The target is the quinol monooxygenase YgiN from Planococcus.

Target sequence: MLIIHAHLQVKPDQEQAFLEASKPLIQASRAEAGNLSYDLKKSTDQDHHYTMVETWQDAASIEAHNTSTHFTAFVGQAQAFMAAPMDVTVYAGERVQK

Starting binder sequence: GKKIKNGLAVADTAATITLKPEKEFSDEQILRMLKRIKEVVDNALDISDDVKKEFNKLFEEAKDKKTRRKALRKIARLLTREYREYLRRQQ

Predicted structure:
Amino acid sequence: MLIIHAHLQVKPDQEQAFLEASKPLIQASRAEAGNLSYDLKKSTDQDHHYTMVETWQDAASIEAHNTSTHFTAFVGQAQAFMAAPMDVTVYAGERVQK
Amino acid sequence: GKKIKNGLAVADTAATITLKPEKEFSDEQILRMLKRIKEVVDNALDISDDVKKEFNKLFEEAKDKKTRRKALRKIARLLTREYREYLRRQQ
């Protein structure tokens, strides 16, 4: 199982556009066969900071996600509302409890 | 061909997910993912010819196991540097 934390710094005046663009991305990503979870989280203490928290079955699933139209469309739009490049961390592991 | 208007953002994001350290990807998976990043870079309208040339030099270095790790780090840094600079110019 692969875990992705994608930290997103959003321009304050673009936050609503970012949230609207995220909705179809989240919906389509959750529908991918290899997706185990796909959740947008907002920071409680850093204004306009978000993390996409994702879990995937394997590397092939992430490869399919990276080449999907919903992902590449979002990333193309994201340059309009991002204050910095995504800061992404990937972990490998297993769920300890059900 | 396939012209990509936002190729820099797509390439940097894909490289960030796949090429940074601490990932459990096989060499075969890495090289396959790198080929896809190359396709985006080569067809990008928002990446300069000089940056494409530097990317492709590093792409060839990544084919050799002895230089792969260093080349991958340089590719990731190159794309993130260029995307950060692009974002700065849009402010």
């Amino acid at each position: 199982m692969l875990i992705i934390h994608a930290h997103l710094q959003v321009k304050p005046d673009q936050e609503q556009a970012f949230l609207e663009a995220s909705k179809p991305l989240i919906q389509a990503s959750r529908a991918e066969a290899g997706n185990l979870s796909y959740d947008l989280k907002k920071s409680t203490d850093q204004d306009h900071h978000y993390t996409m928290v994702e879990t995937w079955q394997d590397a092939a699933s992430i490869e399919a996600h990276n080449t999907s139209t919903h992902f590449t469309a979002f990333v193309g739009q994201a340059q309009a509302f991002m204050a910095a490049p995504m800061d992404v961390t990937v972990y490998a592991g297993e769920r300890v409890q059900k | 061909g396939k012209k990509i208007k936002n190729g820099l953002a797509v390439a940097d994001t894909a490289a960030t997910i796949t090429l940074k350290p601490e990932k459990e990807f096989s060499d075969e998976q890495i090289l396959r993912m790198l080929k896809r990043i190359k396709e985006v870079v080569d067809n990008a309208l928002d990446i300069s010819d000089d940056v494409k040339k530097e990317f492709n030099k590093l792409f060839e270095e990544a084919k050799d196991k002895k230089t792969r790790r260093k080349a991958l780090r340089k590719i990731a840094r190159l794309l993130t540097r260029e995307y950060r600079e692009y974002l700065r110019r849009q402010q």

All structures and binding effects described here are computed predictions, not measurements.

## Design 1: Tyr83

Q: True or false: with leucine in place of Tyr83, the binder no longer binds as well as its parent, the starting design.

A: True, it is predicted to bind far less well. In the parent, this helix 4 tyrosine rests against the target's Gln79 and Pro85. With leucine, the binder cannot be placed reliably on the target. Aromatic rings stack well on proline, and leucine probably cannot replace that broad, flat surface.

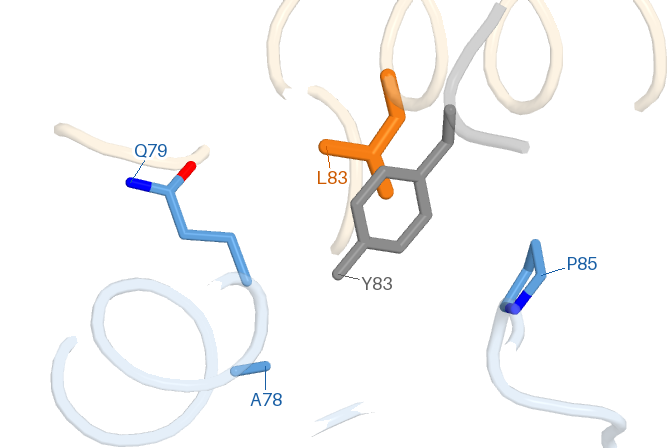
Leucine (orange) in place of Tyr83 (gray), with the target's Ala78, Gln79 and Pro85 in blue. The close-ups each come from a single predicted structure, whose polar contacts are dashed; only those that persist from model to model count as bonds in the text.

## Design 2: Met33

Q: Does isoleucine in place of Met33 cost us anything in binding?

A: No, it brings a large predicted gain, and this design becomes the parent. Both side chains sit on helix 2 against the target's Glu63, so the contacts do not explain the difference.

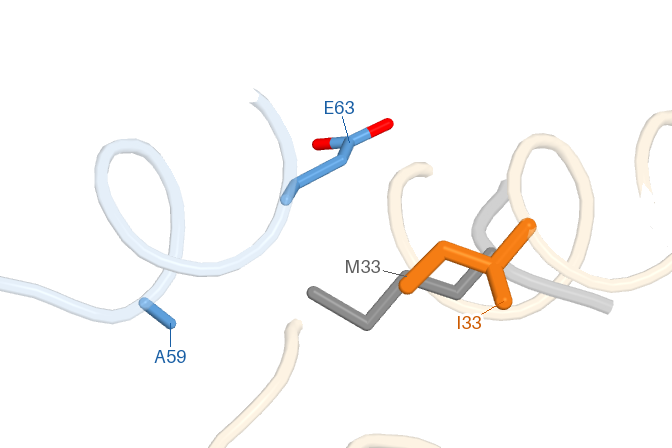
Isoleucine in place of Met33, near the target's Ala59 and Glu63.

## Design 3: Ala14

Q: Is the design with glutamine in place of Ala14 a poorer binder than the parent?

A: Yes, a far poorer one in the prediction. Ala14, on helix 1, has no consistent contact with the target. The glutamine version yields no trustworthy bound structure, which leaves the cause open. The parent keeps alanine.

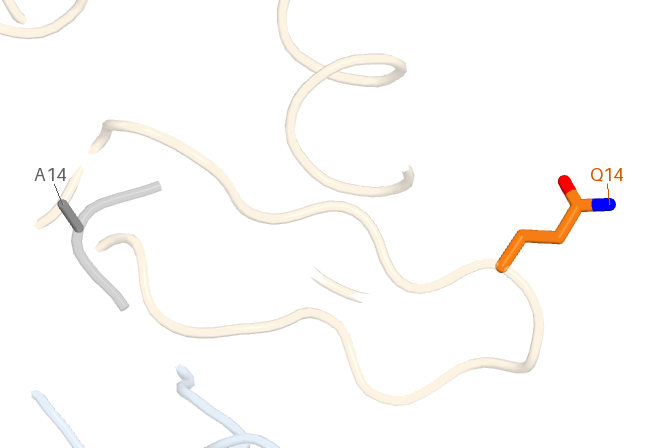
Glutamine in place of Ala14, laid onto the parent's pose, with no target residue close enough to draw.

## Design 4: Pro21 and Ile33

Q: Would alanine in place of Pro21, together with methionine in place of Ile33, count as affinity maturation?

A: Yes, predicted affinity rises, and both edits carry forward. Binder position 21 still touches the target's Val90, and position 33 its Glu63. Elsewhere on helix 1, Val10 gains contact with the target's Thr72, and Lys20 with its Val88.

With methionine restored, Ala21 is the only difference from the starting design, so it accounts for the gain over that sequence. Proline lacks the backbone NH that a helix uses for hydrogen bonding, and alanine plausibly lets helix 1 lie better along the target's strand. Isoleucine at 33 is untested alongside Ala21.

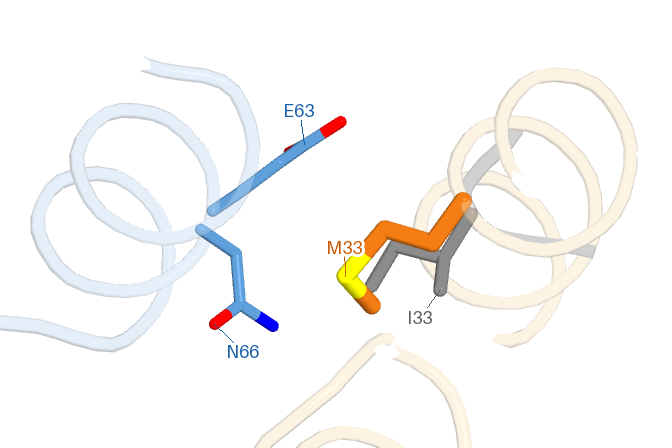
Methionine in place of Ile33, near the target's Glu63 and Asn66.

## Design 5: Arg36

Q: True or false: valine in place of Arg36 leaves the binder weaker than the parent.

A: False; it is predicted to bind about as well. Valine on helix 2 meets the target's Thr67 as arginine does, suggesting that this contact needs no positive charge. The binder's Ala9 and Val10 also pick up the target's Gln79 and Val75, respectively, without clear benefit. The parent stays.

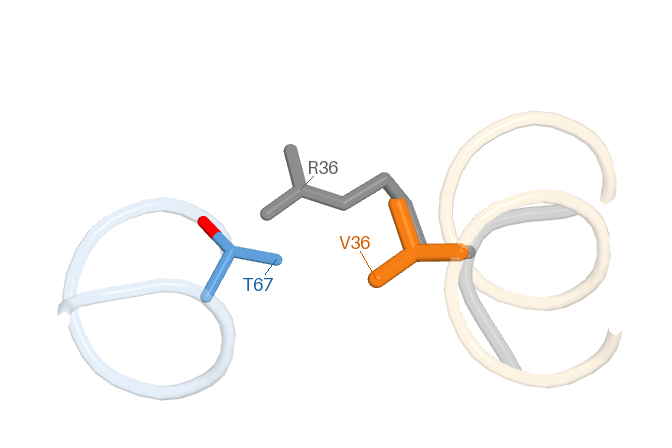
Valine in place of Arg36, beside the target's Thr67.

## Design 6: Tyr86 and Leu87

Q: Do threonine in place of Tyr86 and valine in place of Leu87 cost us any binding?

A: Yes, predicted binding drops. On helix 4, Tyr86 lies against the target's Gln79, which threonine only grazes. Leu87 spans the target's Gln79, Ala84 and Pro85, whereas valine touches Ala83 instead.

The binder's Ala9 gains contact with Gln79, but its Asn6 loses a hydrogen bond there, and its Thr16 and Thr80 part from the target's Val88 and Pro85. The shorter side chains probably cover this surface less well, though neither edit can be blamed alone.

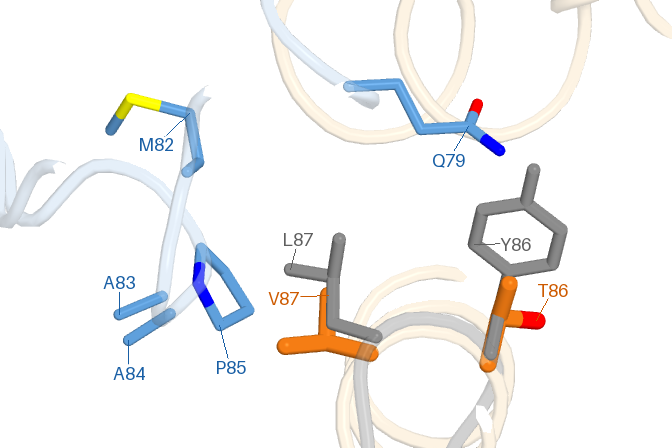
Threonine in place of Tyr86 and valine in place of Leu87, with the target's Gln79 and Met82 through Pro85.

## Design 7: Asn6

Q: Does isoleucine in place of Asn6 make a poorer binder than the parent?

A: Yes, the modelled binding is poorer. From a binder loop, Asn6 hydrogen-bonds to the target's Gln79 and to the backbone of its Gly76. Isoleucine touches both residues, but its hydrocarbon side chain cannot form those bonds, which likely explains the loss.

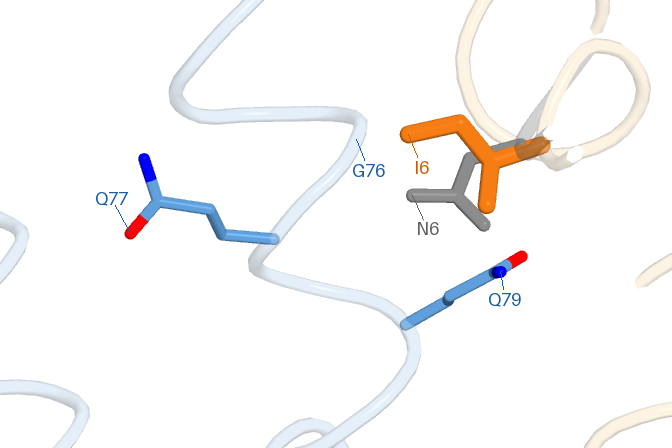
Isoleucine in place of Asn6, near the target's Gly76, Gln77 and Gln79.

## Design 8: Arg36

Q: Would threonine in place of Arg36 be an affinity-maturing edit?

A: No, computed affinity stays about flat, and the edit is not kept. Threonine preserves the contact with the target's Thr67, while the binder's Ala9 gains one with the target's Gln79. A small polar residue seems to serve as well here as valine or arginine.

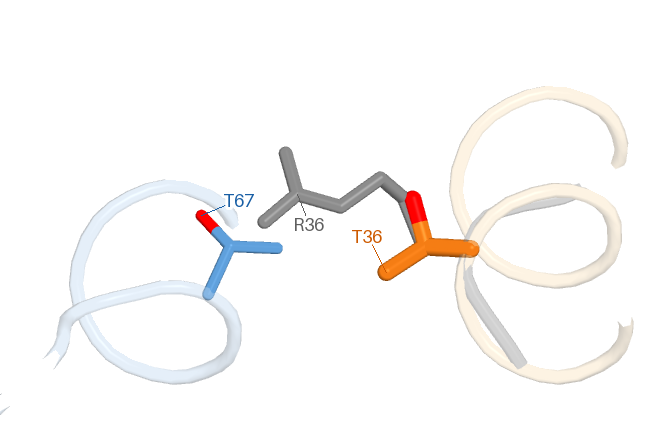
Threonine in place of Arg36, beside the target's Thr67.

## Design 9: Thr80

Q: True or false: with lysine in place of Thr80, binding falls below the parent's.

A: False; predicted binding is much the same. Either residue on helix 4 leans on the target's Pro85, perhaps because lysine's carbon chain can stand in for threonine's methyl group. The parent retains threonine.

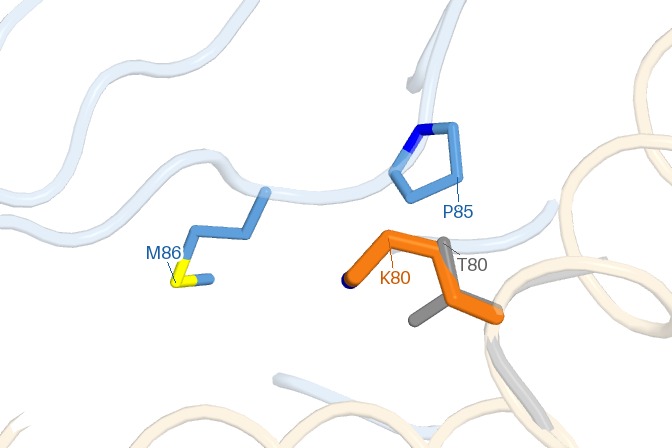
Lysine in place of Thr80, near the target's Pro85 and Met86.

## Design 10: Asp12 and Leu87

Q: Is there a binding cost to alanine in place of Asp12 plus histidine in place of Leu87?

A: Yes, binding is predicted to weaken. Asp12 on helix 1 only brushes the target's Pro85, and alanine makes no lasting contact. Histidine at 87 keeps the target's Ala84 and Pro85 but trades Gln79 for Met82.

Along helix 1, Ala9 gains the target's Gln79, while Thr13 loses its Met86, and Thr16 and Lys20 lose its Val88. A polar ring may sit awkwardly on this nonpolar loop, or removing aspartate may shift the helix; the paired edits cannot separate these possibilities.

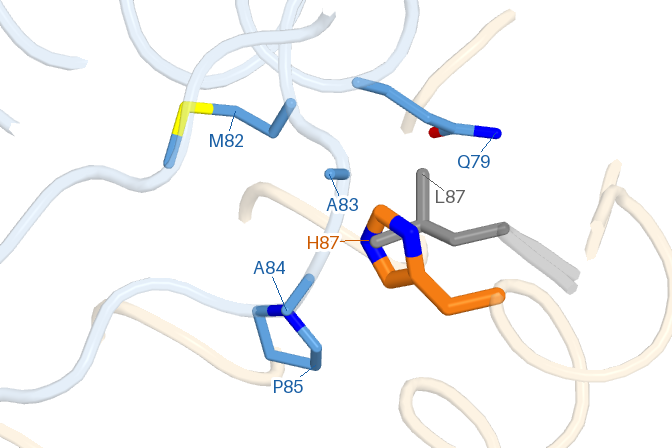
Histidine in place of Leu87, with the target's Gln79 and Met82 through Pro85.

## Design 11: Glu24

Q: Is the design with leucine in place of Glu24 a poorer binder than the parent?

A: Yes, it is expected to be poorer. Both residues, at the end of helix 1, touch the target's Leu2. Pairing leucine with leucine sounds attractive, but it adds no new partner, and the contacts offer no clear reason for the decline.

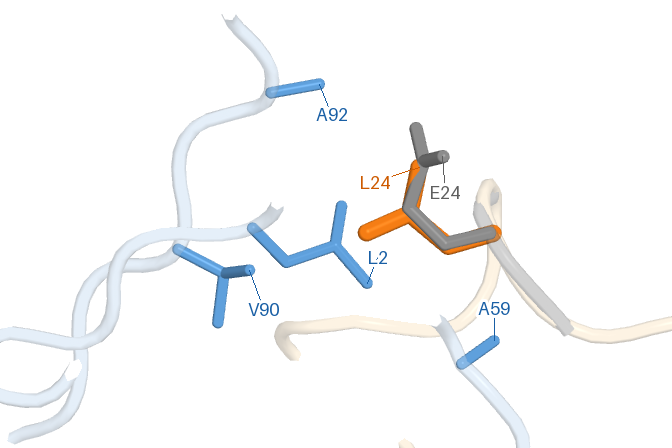
Leucine in place of Glu24, among the target's Leu2, Ala59, Val90 and Ala92.

## Design 12: Arg84

Q: Does alanine in place of Arg84 mature affinity?

A: No, modelled affinity is essentially level, so arginine stays. Alanine on helix 4 still reaches the target's Pro85, which suggests that the contact relies on the part of the side chain nearest the backbone.

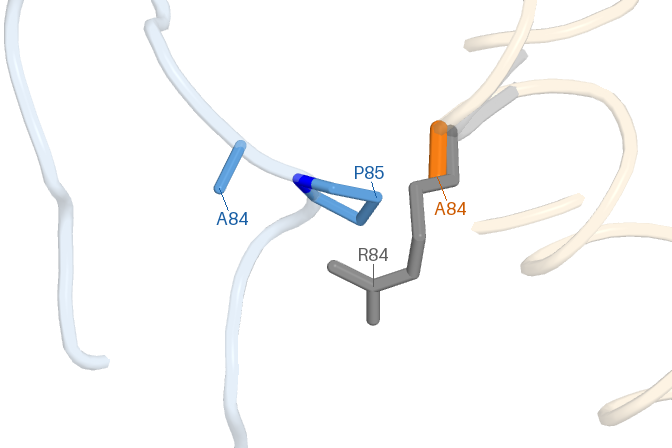
Alanine in place of Arg84, near the target's Ala84 and Pro85.

## Design 13: Leu87

Q: True or false: with isoleucine in place of Leu87, the binder no longer matches the parent.

A: False; it is predicted to bind about equally well. Isoleucine holds on to the target's Ala84 and Pro85 and swaps Gln79 for Ala83. Gln79 loses its hydrogen bond to the binder's Asn6 but gains one to the backbone of the binder's Ala9, which also nestles against it. A nonpolar side chain of leucine's size appears to suit this loop. The parent is unchanged.

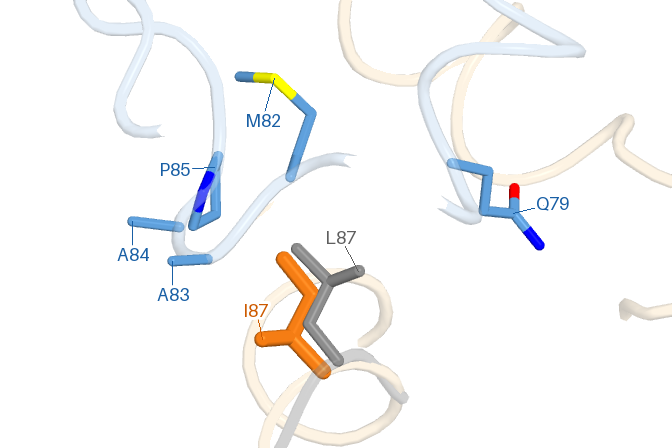
Isoleucine in place of Leu87, with the target's Gln79 and Met82 through Pro85.

## Design 14: Ala14

Q: On the current parent, does glutamine in place of Ala14 cost us anything?

A: No, it gains predicted binding and becomes the new parent. Alanine scarcely reaches the target's Asn66. Glutamine lies against it and forms hydrogen bonds involving the backbone of each residue, probably helped by its longer reach and amide group. The binder's Ala9 also gains contact with the target's Gln79.

The same edit fares far worse in design 3, where the binder carries Pro21 and Ile33. Ala21 may position helix 1 so that glutamine can reach its partner, although position 33 differs too.

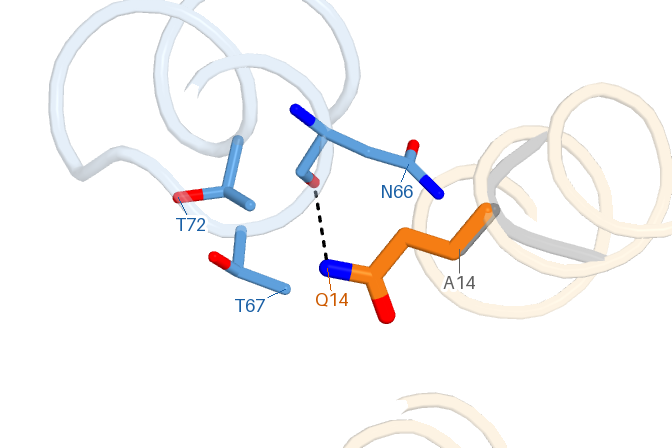
Glutamine in place of Ala14, near the target's Asn66, Thr67 and Thr72.

## Design 15: Glu24 and Gln90

Q: With valine in place of Glu24 and tryptophan in place of Gln90, is this a poorer binder than the parent?

A: No, it is roughly equivalent in the prediction, and neither edit is kept. Valine retains the target's Leu2 and adds Ala59. Near the binder's C terminus, Gln90 hardly meets the target's Lys11, while tryptophan hydrogen-bonds to it through its own backbone. The target's Gln79 gains the binder's Leu87 and loses its Ala9. The edits could each be neutral, or they could cancel.

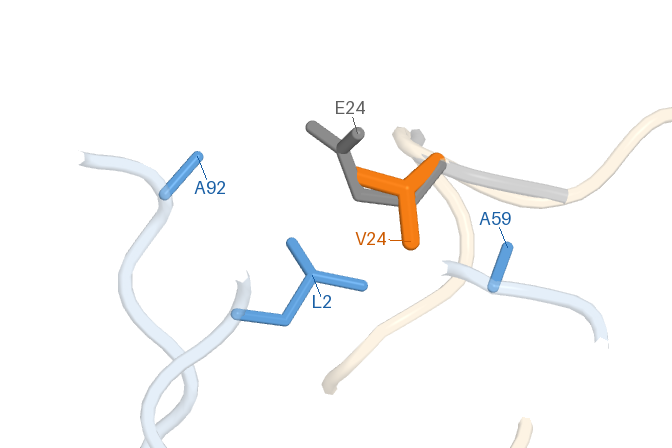
Valine in place of Glu24, near the target's Leu2, Ala59 and Ala92.

## Design 16: Lys20

Q: Would tyrosine in place of Lys20 be considered affinity-maturing?

A: No, it erodes predicted affinity. Both side chains extend from helix 1 onto the target's Val88, so the contacts alone do not account for the loss. Flexible lysine may fit this strand more easily than a rigid ring.

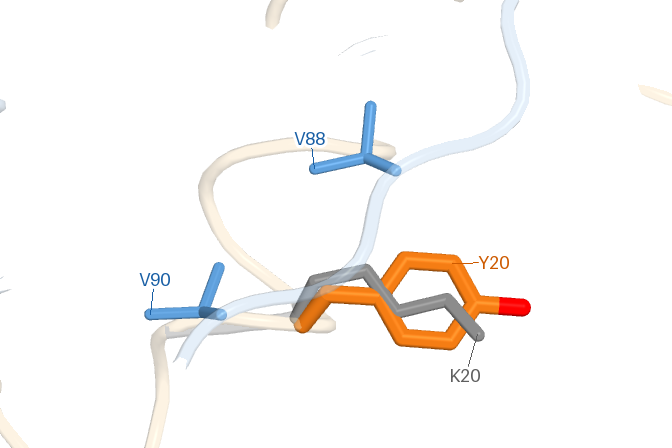
Tyrosine in place of Lys20, near the target's Val88 and Val90.

## Design 17: Arg36

Q: True or false: alanine in place of Arg36 weakens binding relative to the parent.

A: False; computed binding holds about steady. In this parent, arginine touches the target's Thr67 and hydrogen-bonds to its backbone, while alanine makes only glancing contact. That bond apparently adds little, perhaps because water can satisfy the same groups. The parent keeps arginine.

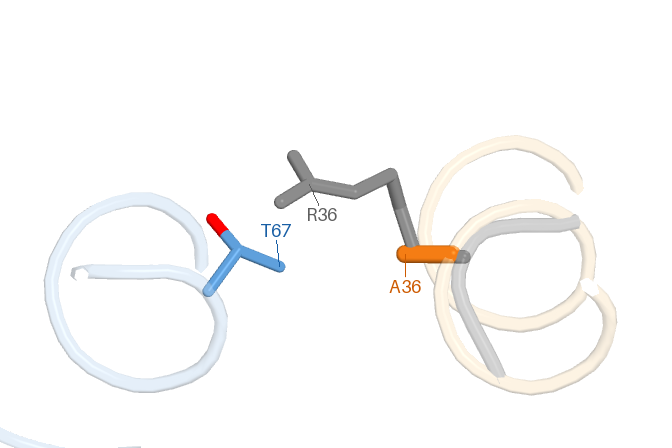
Alanine in place of Arg36, beside the target's Thr67.

## What YgiN wants from a binder

The best binder overall in these predictions is design 14: GKKIKNGLAVADTQATITLKAEKEFSDEQILRMLKRIKEVVDNALDISDDVKKEFNKLFEEAKDKKTRRKALRKIARLLTREYREYLRRQQ

It differs from the start by glutamine in place of Ala14 and alanine in place of Pro21. It is predicted to bind far better, with a confidently modelled interface.

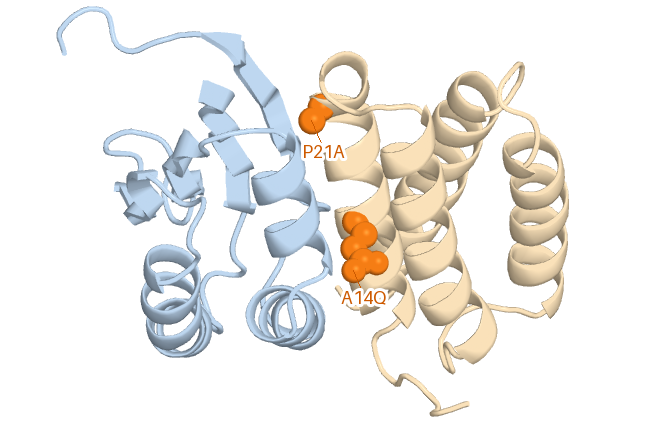
The whole final complex, with the target pale blue, the binder pale orange, and the binder's Gln14 and Ala21 as orange spheres.

The predictions favor a helix 1 that runs along the target's helical and strand surfaces. That means alanine rather than proline at binder position 21, facing the target's Val90, and, with Ala21 and Met33 present, glutamine at 14 to bond with the target's Asn66. The binder's Thr13 and Ile17 cover a hydrophobic patch around the target's Phe71, though neither is varied here.

Around the target's Gln79 and Pro85, the predictions favor a hydrogen-bonding side chain at binder position 6, an aromatic tyrosine at 83, and leucine or isoleucine at 87. Binder position 36 tolerates valine, threonine or alanine, while 80 accepts lysine and 84 accepts alanine. Isoleucine at 33 helps greatly alongside Pro21, but the best design does without it.

The binder edits predicted to be worth avoiding are leucine at 83 or 24, isoleucine at 6, tyrosine at 20, and glutamine at 14 when Pro21 and Ile33 are present. Shortening 86 and 87 together is also disfavored, as is pairing alanine at 12 with histidine at 87.